# Nanobody swaps against a Chloroflexota ester cyclase

Target, ester cyclase from a Chloroflexota bacterium: MAITSAEMKLRQSREATIREHIDAENHHDPDRAVATFSSYQASYDVPSMGEAGQPADANAVRAMWVGIITAFPDIHIEPGPLYHGDNHVFMEVQMTGTQQADFAGIPATGRSFDARVACLYEFEEDQLVCERVYFDFAGIMRQLGVLPM

Starting nanobody, numbered sequentially along the chain: QVQLVESGGGLVQAGDSLRLSCAASGRTFGLLISGWFRQALGKEREFVAVILMFLDITYYTDSVKGRFTISRDNAKNTVYLQMNSLKPEDTAVYYCARRYPFNSGSVSSPDSYDYWGQGTQVTVSS

The predicted pose of the binder on its target:
């Protein structure tokens, strides 16, 4: 299927936003990461974490990431290929981290996780408005020793 | 905006059981960590039990392990503390509290909690 010049430019803009977002996360810079969202909506939807995984404004998104990097000071996101839809971009990443502080009420374990994570970046035109994140949360908790194997 | 109301306290004899309830109302979205604390006369408020409702993981202070059980009823937005084999040293005002998971500070620290109930007295006579 042929892609128009306008659509190609839109895809390039969306990809640049996602690359900046992930780079900010890998440099543990929540302000840079939040800045990649649109000025009118910054949100996450992490169903595995229930209500705690649904920050719906810039301050809440920032706070979620501050908690994550505090708890996992070596967190790293290895990006995979990007797949474009009409209003979203999909990517699987490999995520690793070692829990060195309390996270979501779970005391520090000192253990590491290595998990495949699905990310769905929702756009309005070239503006990022929500990141939806899907992973095996129980699997991560088992790796951290919080749940039995 | 958020209200927590404890009930179920009272005067009981050593060896008896009591069940405390903490009903939550208002905008409780995201308050997924619920704890019980107690304060004996002349002492500081101390941690008793906590439930991390998103995984049903529970933690207890050592002196109540095996005797107390924290549980929840999502439909009633209520958290319970079942207290068995009560001892005179369990005498205290019991407080329930809720917090957001991403607050800093330990779940055993009263300072990390966002909302508190008014307390209910439990008195255990010998």
């Amino acid at each position: 299927m042929a892609i128009t010049s306008a659509e190609m430019k839109l895809r390039q803009s969306r990809e640049a936003t996602i690359r900046e977002h992930i780079d900010a996360e890998n440099h543990h810079d929540p302000d840079r990461a939040v800045a990649t969202f649109s000025s009118y909506q910054a949100s996450y939807d992490v169903p595995s974490m229930g209500e705690a995984g649904q920050p719906a404004d810039a301050n809440a998104v920032r706070a979620m990431w501050v908690g994550i990097i505090t708890a996992f000071p070596d967190i790293h996101i290895e990006p995979g290929p990007l797949y474009h839809g009409d209003n979203h971009v999909f990517m699987e990443v490999q995520m690793t981290g070692t829990q060195q502080a309390d996270f979501a009420g779970i005391p520090a374990t000192g253990r590491s996780f290595d998990a495949r994570v699905a990310c769905l970046y929702e756009f309005e035109e070239d503006q990022l408005v929500c990141e939806r994140v899907y992973f095996d949360f129980a699997g991560i908790m088992r790796q951290l020793g919080v749940l039995p194997m | 905006q958020v209200q927590l109301v404890e009930s179920g306290g009272g005067l009981v004899q050593a060896g008896d059981s009591l069940r405390l309830s903490c009903a939550a109302s208002g905008r409780t979205f995201g308050l997924l960590i619920s704890g019980w604390f107690r304060q004996a006369l002349g002492k500081e408020r101390e941690f008793v039990a906590v439930i991390l409702m998103f995984l049903d993981i529970t933690y207890y202070t050592d002196s109540v392990k095996g005797r107390f059980t924290i549980s929840r009823d999502n439909a009633k937005n209520t958290v319970y503390l079942q207290m068995n084999s009560l001892k005179p040293e369990d005498t205290a005002v019991y407080y329930c509290a809720r917090r957001y998971p991403f607050n800093s500070g330990s779940v055993s620290s009263p300072d990390s909690y966002d909302y508190w109930g008014q307390g209910t007295q439990v008195t255990v006579s010998s």

All structures and effects on binding here are computed, not measured.

## Aromatic contacts and CDR1

Candidate 1. When you put F54V+G105F into the binder, predicted affinity falls sharply. In the parent, binder Phe54 in CDR2 rests against target Ala104 and Phe137, while binder Gly105 in CDR3 grazes target Asp102. The variant has no reliable pose. Valine may be too short to replace the ring, though the added bulk at 105 could also contribute.

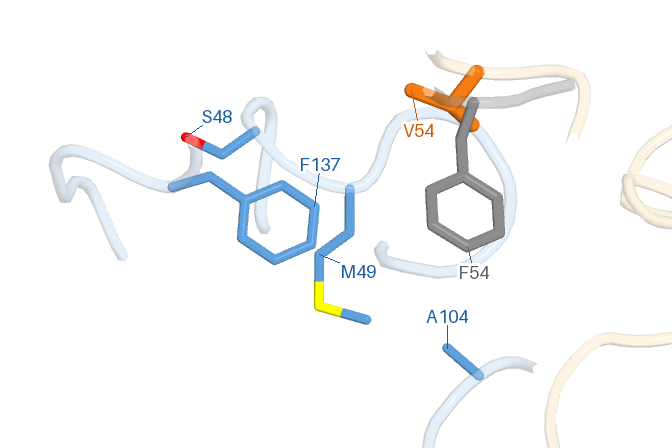
F54V overlaid on the parent's pose near target Met49, Ala104 and Phe137, with the old side chain gray, the new one orange and target residues blue. Each close-up shows one of several predicted models, with close polar atoms joined by dashes; the text counts only contacts that most of the models share.

Candidate 2. In the Y59M+F102Y variant, modelled binding is weaker than in the parent. Binder Tyr59 originally lies against target Pro107, and binder Phe102 among target Met49, Met64 and Phe103. The new contacts are uncertain, but a hydroxyl may suit that nonpolar patch poorly, and methionine offers the proline no flat ring. The starting design remains the parent.

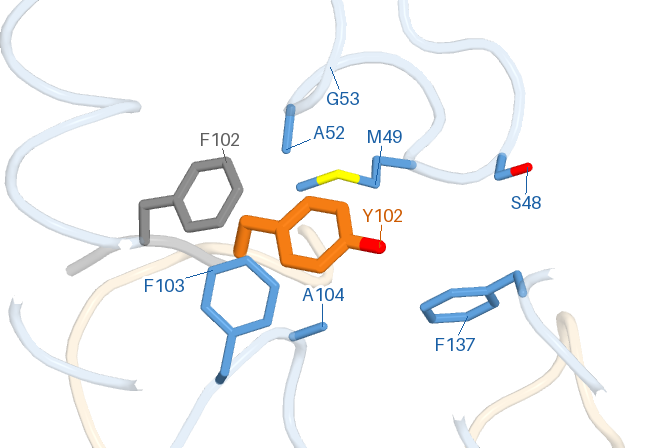
F102Y beside target Met49, Gly53 and Phe103.

Candidate 3. With F29R+L32G, predicted recognition of the target is better. In CDR1, binder Arg29 keeps the contact that phenylalanine makes with target Glu51 and adds a hydrogen bond to target Gln54. Binder Gly32 gives up leucine's packing against target Glu51 and Ala52. A long, positive side chain plausibly suits this polar, acidic stretch. Both swaps carry forward.

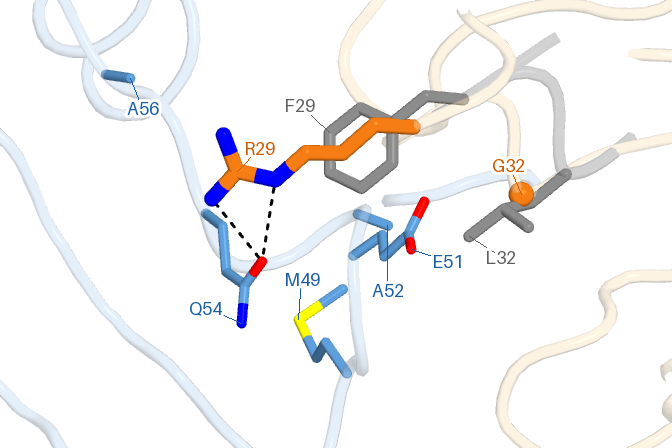
F29R+L32G beside target Glu51, Ala52 and Gln54.

## Around target Ala104 and Phe137

Candidate 4. Taken as a whole, the L52V+L55T variant is expected to bind far less tightly than the parent. Binder Leu52 normally meets target Gly105 and Ile106, and binder Leu55 meets the target's helical Phe137 and Met141. No dependable pose emerges. Shortening both side chains, and making one polar, probably erodes the hydrophobic face of CDR2. Both leucines stay.

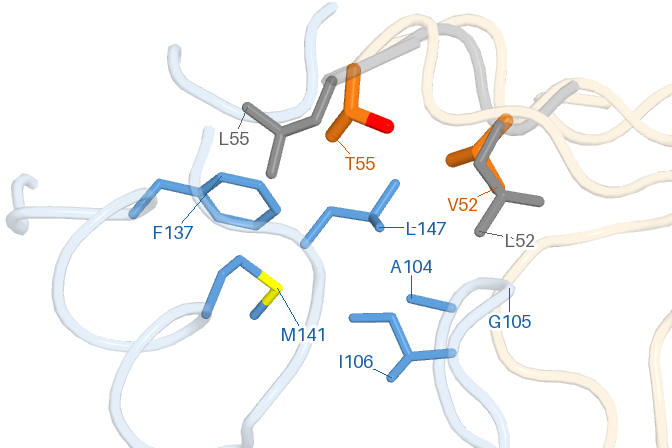
L52V+L55T near target Gly105, Ile106, Phe137 and Met141.

Candidate 5. Predicted affinity after P101A+N103Y: improved. Binder Pro101 sits against target Ala52 and Ala104, while binder Asn103 has no lasting contact. Their replacements each form a backbone-to-backbone hydrogen bond with target Ala104. Alanine has the amide hydrogen that proline lacks, which may help CDR3 pair with this loop.

Elsewhere, binder Thr28 gains a hydrogen bond to target Glu51, binder Gly30 now bonds to that glutamate's backbone, and binder Ile33 reaches target Ala104. Binder Leu52, Ile57 and Tyr59 lose contact with target Ile106, Val146 and Pro107, respectively. This candidate becomes the parent.

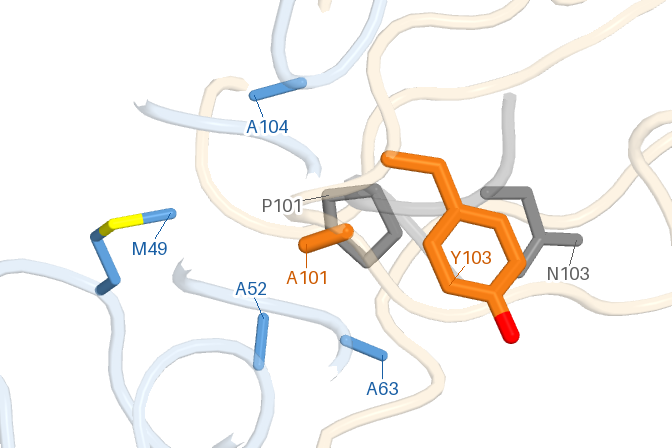
P101A+N103Y near target Met49, Ala52 and Ala104.

Candidate 6. The complex with the T28A+G30F+L52I variant is predicted to hold far less tightly than the parent's. Binder Thr28 and Gly30 both hydrogen-bond to target Glu51 in the parent, and binder Leu52 touches target Gly105. The variant cannot be placed reliably. Alanine removes a bonding hydroxyl and phenylalanine may crowd the close backbone approach, but neither effect is separable from the swap at 52. All three are dropped.

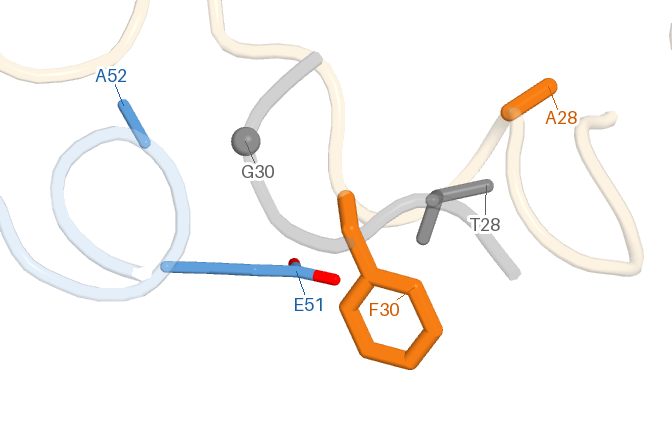
T28A+G30F overlaid on the parent's pose beside target Glu51 and Ala52.

Candidate 7. Putting L55A+A101F into the binder lowers predicted affinity steeply. The parent has binder Leu55 against target Phe137 and binder Ala101 bonded to the backbone of target Ala104. With no trustworthy new pose, the likely reading is that one swap removes hydrophobic packing while the other forces a ring in where two backbones meet. Neither is kept.

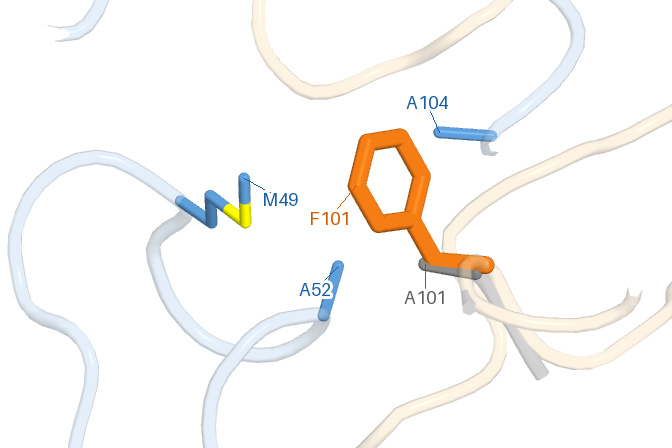
A101F beside target Met49, Ala52 and Ala104.

Candidate 8. In the I33T+F54M+A101V variant, computed binding is much weaker than in the parent. All three original binder residues contact target Ala104, and binder Phe54 also reaches target Met49, Ala52 and Phe137. The variant's placement is unresolved. Added polarity, a lost ring and a branched side chain may together spoil the fit around one small alanine. The parent stands.

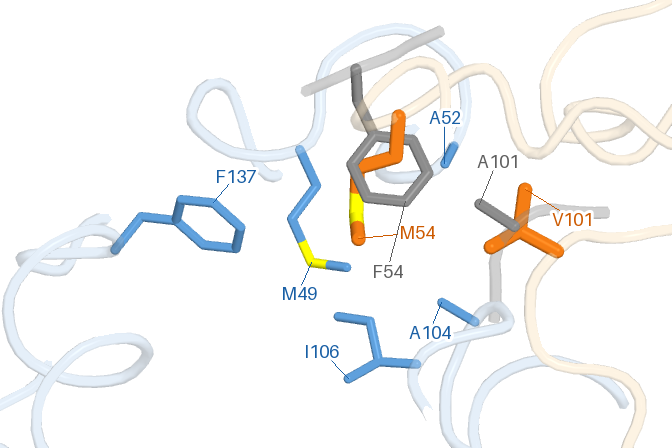
F54M+A101V among target Met49, Ala52, Ala104 and Phe137.

## CDR3 and its CDR2 neighbours

Candidate 9. With L55I+S106K, modelled recognition of the target is better. Binder Leu55 touches only target Phe137 in this parent, whereas isoleucine reaches target Met141 too. Binder Ser106 merely brushes target Asp102, whereas lysine forms a salt bridge with it. Either the broader hydrophobic contact or the charge pair could explain the gain, and both swaps carry forward.

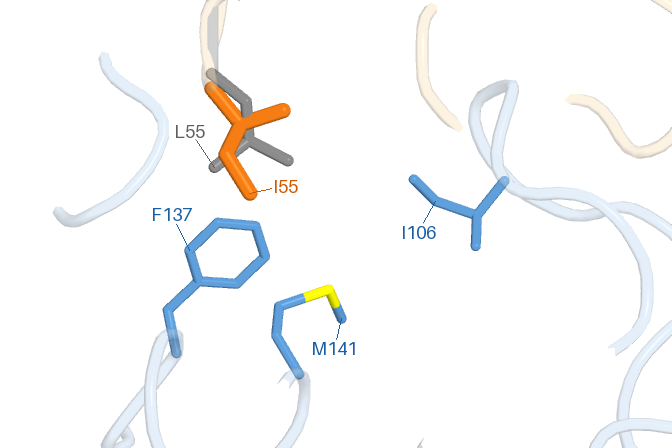
L55I beside target Ile106, Phe137 and Met141.

Candidate 10. Taken alone, Y100F is expected to make the nanobody bind more tightly than the parent. Binder Tyr100 contacts only target Ala60, but phenylalanine settles against target Pro55, Ala60, Ala63 and Met64. Without a hydroxyl needing water or a bonding partner, the ring can presumably sit closer to this nonpolar, mostly helical surface. The swap joins the parent.

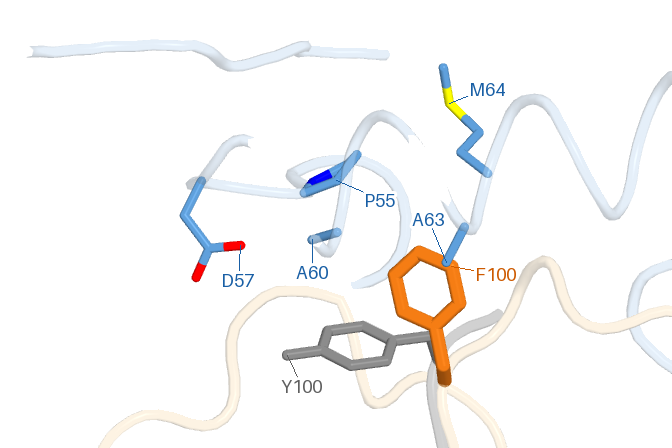
Y100F beside target Pro55, Ala60, Ala63 and Met64.

Candidate 11. Predicted affinity after L52M+A101N: greatly reduced. In this parent, binder Leu52 rests on target Gly105, and binder Ala101 only skims target Met49, Ala52 and Ala104. The variant finds no convincing pose. Asparagine may be too large and polar for those surroundings, and flexible methionine may not reproduce leucine's shape. Both are discarded.

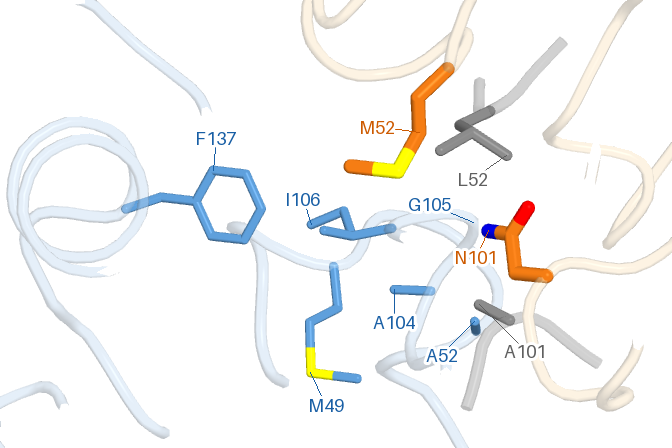
L52M+A101N near target Met49, Ala52, Ala104 and Gly105.

Candidate 12. The complex with the M53L+G105A+V107T variant is predicted to hold more tightly than the parent's. Binder position 53 has no stable target contact before or after. Binder Ala105 gains a faint touch on target Asp102, and binder Thr107 grazes target Gly105 just as valine does. These contacts explain little.

The effect may be indirect: binder Tyr59 regains target Pro107 and binder Ser104 gains a hydrogen bond to the backbone of target Asp102, although binder Arg29 loses its hydrogen bond to target Gln54. All three swaps carry forward.

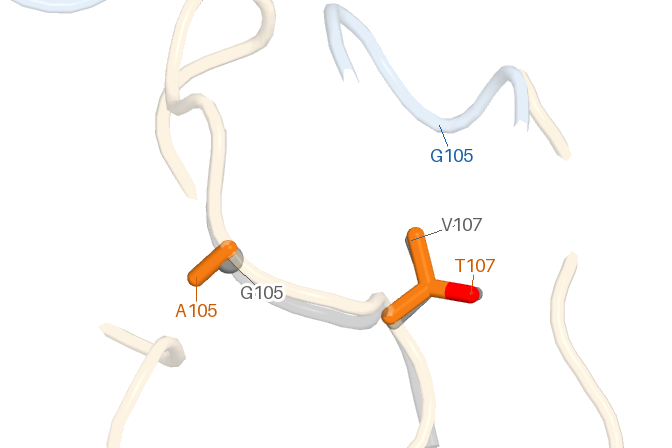
Binder swaps G105A+V107T, shown with target Gly105.

## The Glu51 stretch and the binder's rings

Candidate 13. When you put G30N+F54K+Y59L into the binder, predicted affinity drops sharply. In the parent, binder Gly30 pairs backbones with target Glu51, and binder Phe54 covers the patch around target Phe137. Binder Tyr59 lies on target Pro107 and hydrogen-bonds to the backbone of target Gly105. The new geometry is uncertain. A charge in a nonpolar patch, the missing tyrosine hydroxyl and the loss of glycine's flexibility are all plausible costs. The parent is unchanged.

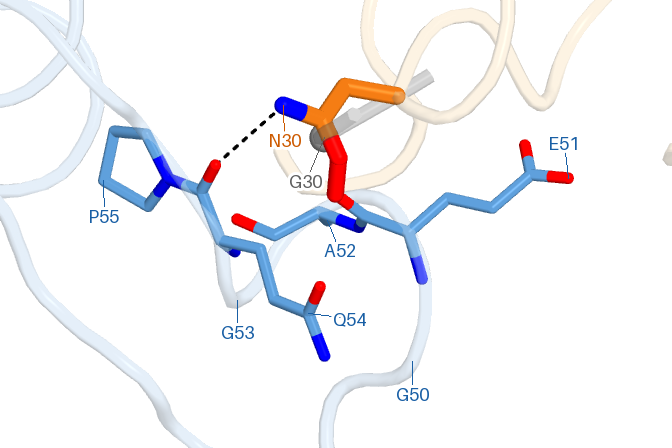
G30N beside target Glu51, Ala52 and Gln54.

Candidate 14. In the L52V+F102T variant, modelled binding is far weaker than in the parent. Binder Phe102 spans target Met49, Gly53, Pro55, Met64 and Phe103, while binder Leu52 meets target Gly105. No reliable pose remains after the swaps. Small, polar threonine probably cannot fill the ring's place, though valine at 52 may share the blame, as in candidate 4. Neither is adopted.

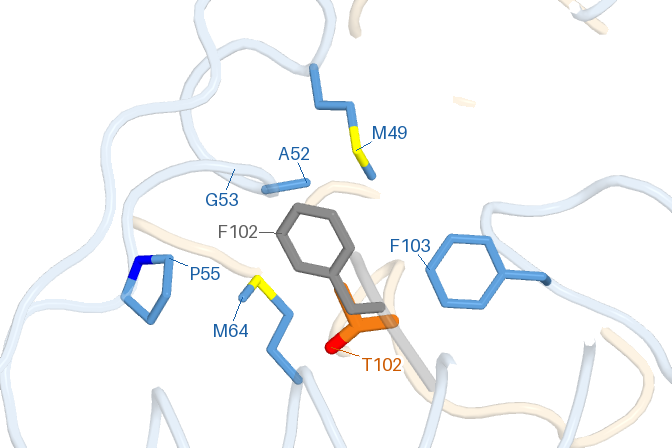
F102T among target Met49, Pro55, Met64 and Phe103.

Candidate 15. With R29F, predicted recognition of the target is much poorer. Binder Arg29 lies along target Glu51 and Gln54, and restoring phenylalanine leaves no credible pose. This isolates arginine's value in the current parent. Its hydrogen bond is already gone, so the benefit may come from general charge and polar complementarity. The starting design does dock with phenylalanine here, which suggests that the surrounding sequence matters. Arginine stays.

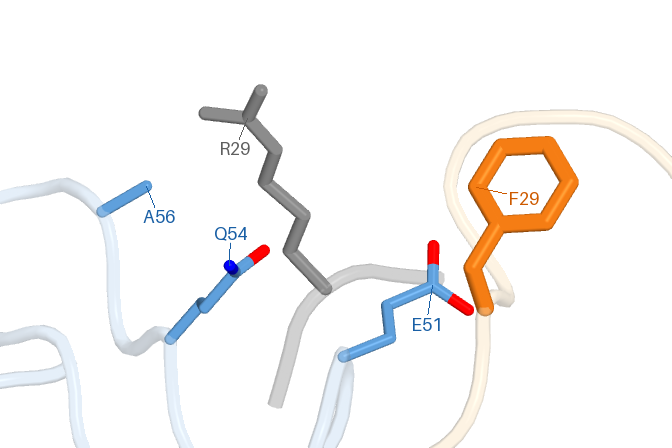
R29F overlaid on the parent's pose near target Glu51, Gln54 and Ala56.

Candidate 16. Taken together, G32D+F100I are expected to make binding far looser than in the parent. Binder Gly32 just reaches target Ala52, and binder Phe100 covers target Pro55, Ala60, Ala63 and Met64. The variant's contacts cannot be assigned. Aspartate may be repelled by nearby target Glu51, and isoleucine, although hydrophobic, lacks the ring's broad face. Both are set aside.

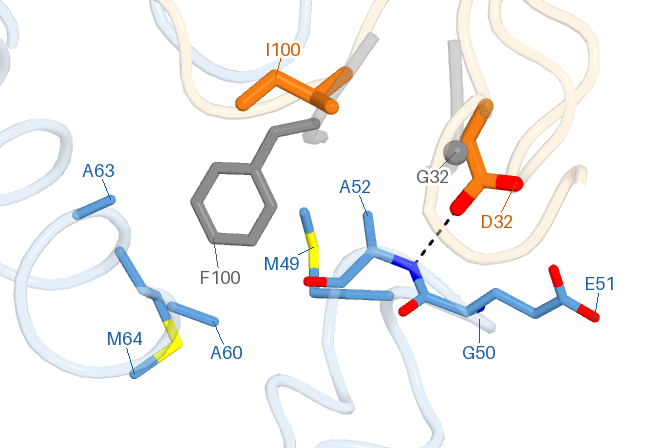
G32D+F100I near target Glu51, Ala52, Ala60 and Met64.

Candidate 17. Computed affinity after Y59I+S104Y: strongly reduced. Binder Ile59 only brushes target Gly105 and Pro107, losing tyrosine's hydrogen bond and packing. Binder Tyr104 keeps serine's contact with target Thr70 and adds target Val66 and Gly67, but loses the hydrogen bond to the backbone of target Asp102. More contact with the helix apparently does not repay a weaker hold on the loop. The parent is retained.

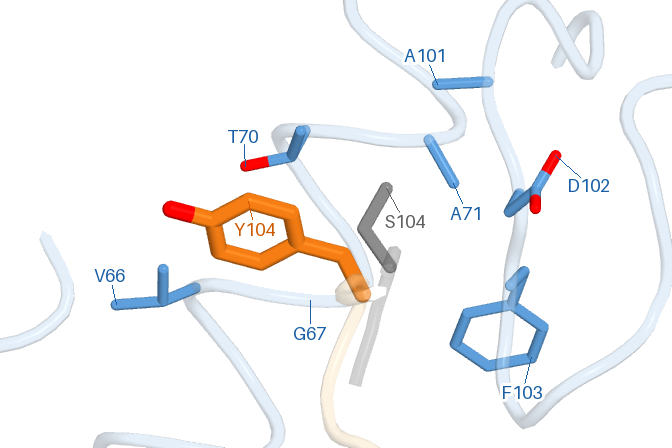
S104Y near target Val66, Gly67, Thr70 and Asp102.

## The whole interface

The best design is candidate 12, which carries F29R+L32G+M53L+L55I+Y100F+P101A+N103Y+G105A+S106K+V107T. Its interface is modelled with confidence, and it is predicted to bind far better than the starting nanobody.

Its sequence: QVQLVESGGGLVQAGDSLRLSCAASGRTRGLGISGWFRQALGKEREFVAVILLFIDITYYTDSVKGRFTISRDNAKNTVYLQMNSLKPEDTAVYYCARRFAFYSAKTSSPDSYDYWGQGTQVTVSS

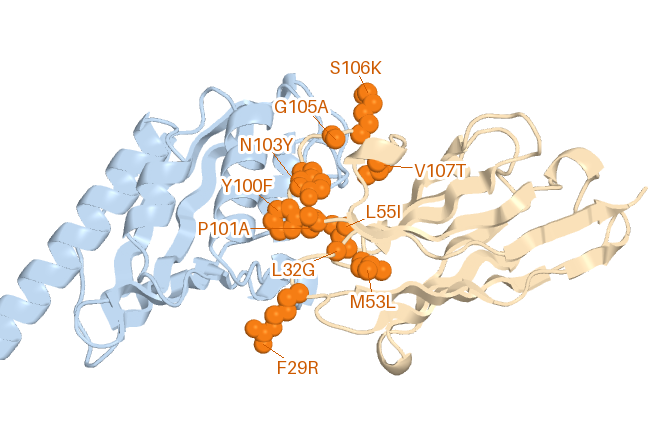
The final complex, with the target pale blue, the binder pale orange and side chains that differ from the start as orange spheres.

The predictions favor a hydrophobic centre built from phenylalanines at binder positions 54, 100 and 102, covering the surface around target Met49, Pro55, Met64 and Phe137. Beside them, they favor leucine at binder 52, isoleucine or leucine at 55, and tyrosine at 59, which offers both a ring and a hydroxyl.

Around that centre, they favor polar contacts. Binder Thr28, Arg29 and Gly30 engage target Glu51. Binder Ser104 and Lys106 hold target Asp102 through a hydrogen bond and a salt bridge. At target Ala104, binder Tyr103 pairs through its backbone and binder Ile33 adds packing, with a small alanine nearby at binder 101.

The predictions disfavor candidates that trade the binder's contacting rings for nonaromatic side chains, add a hydroxyl at 100 or 102, replace Leu52 or Arg29, shrink position 55, enlarge 30, 101 or 104, or put an acid at 32. Only binder Arg29 and Phe100 are supported by single swaps; the other preferences are inferred from contacts and from swaps made together.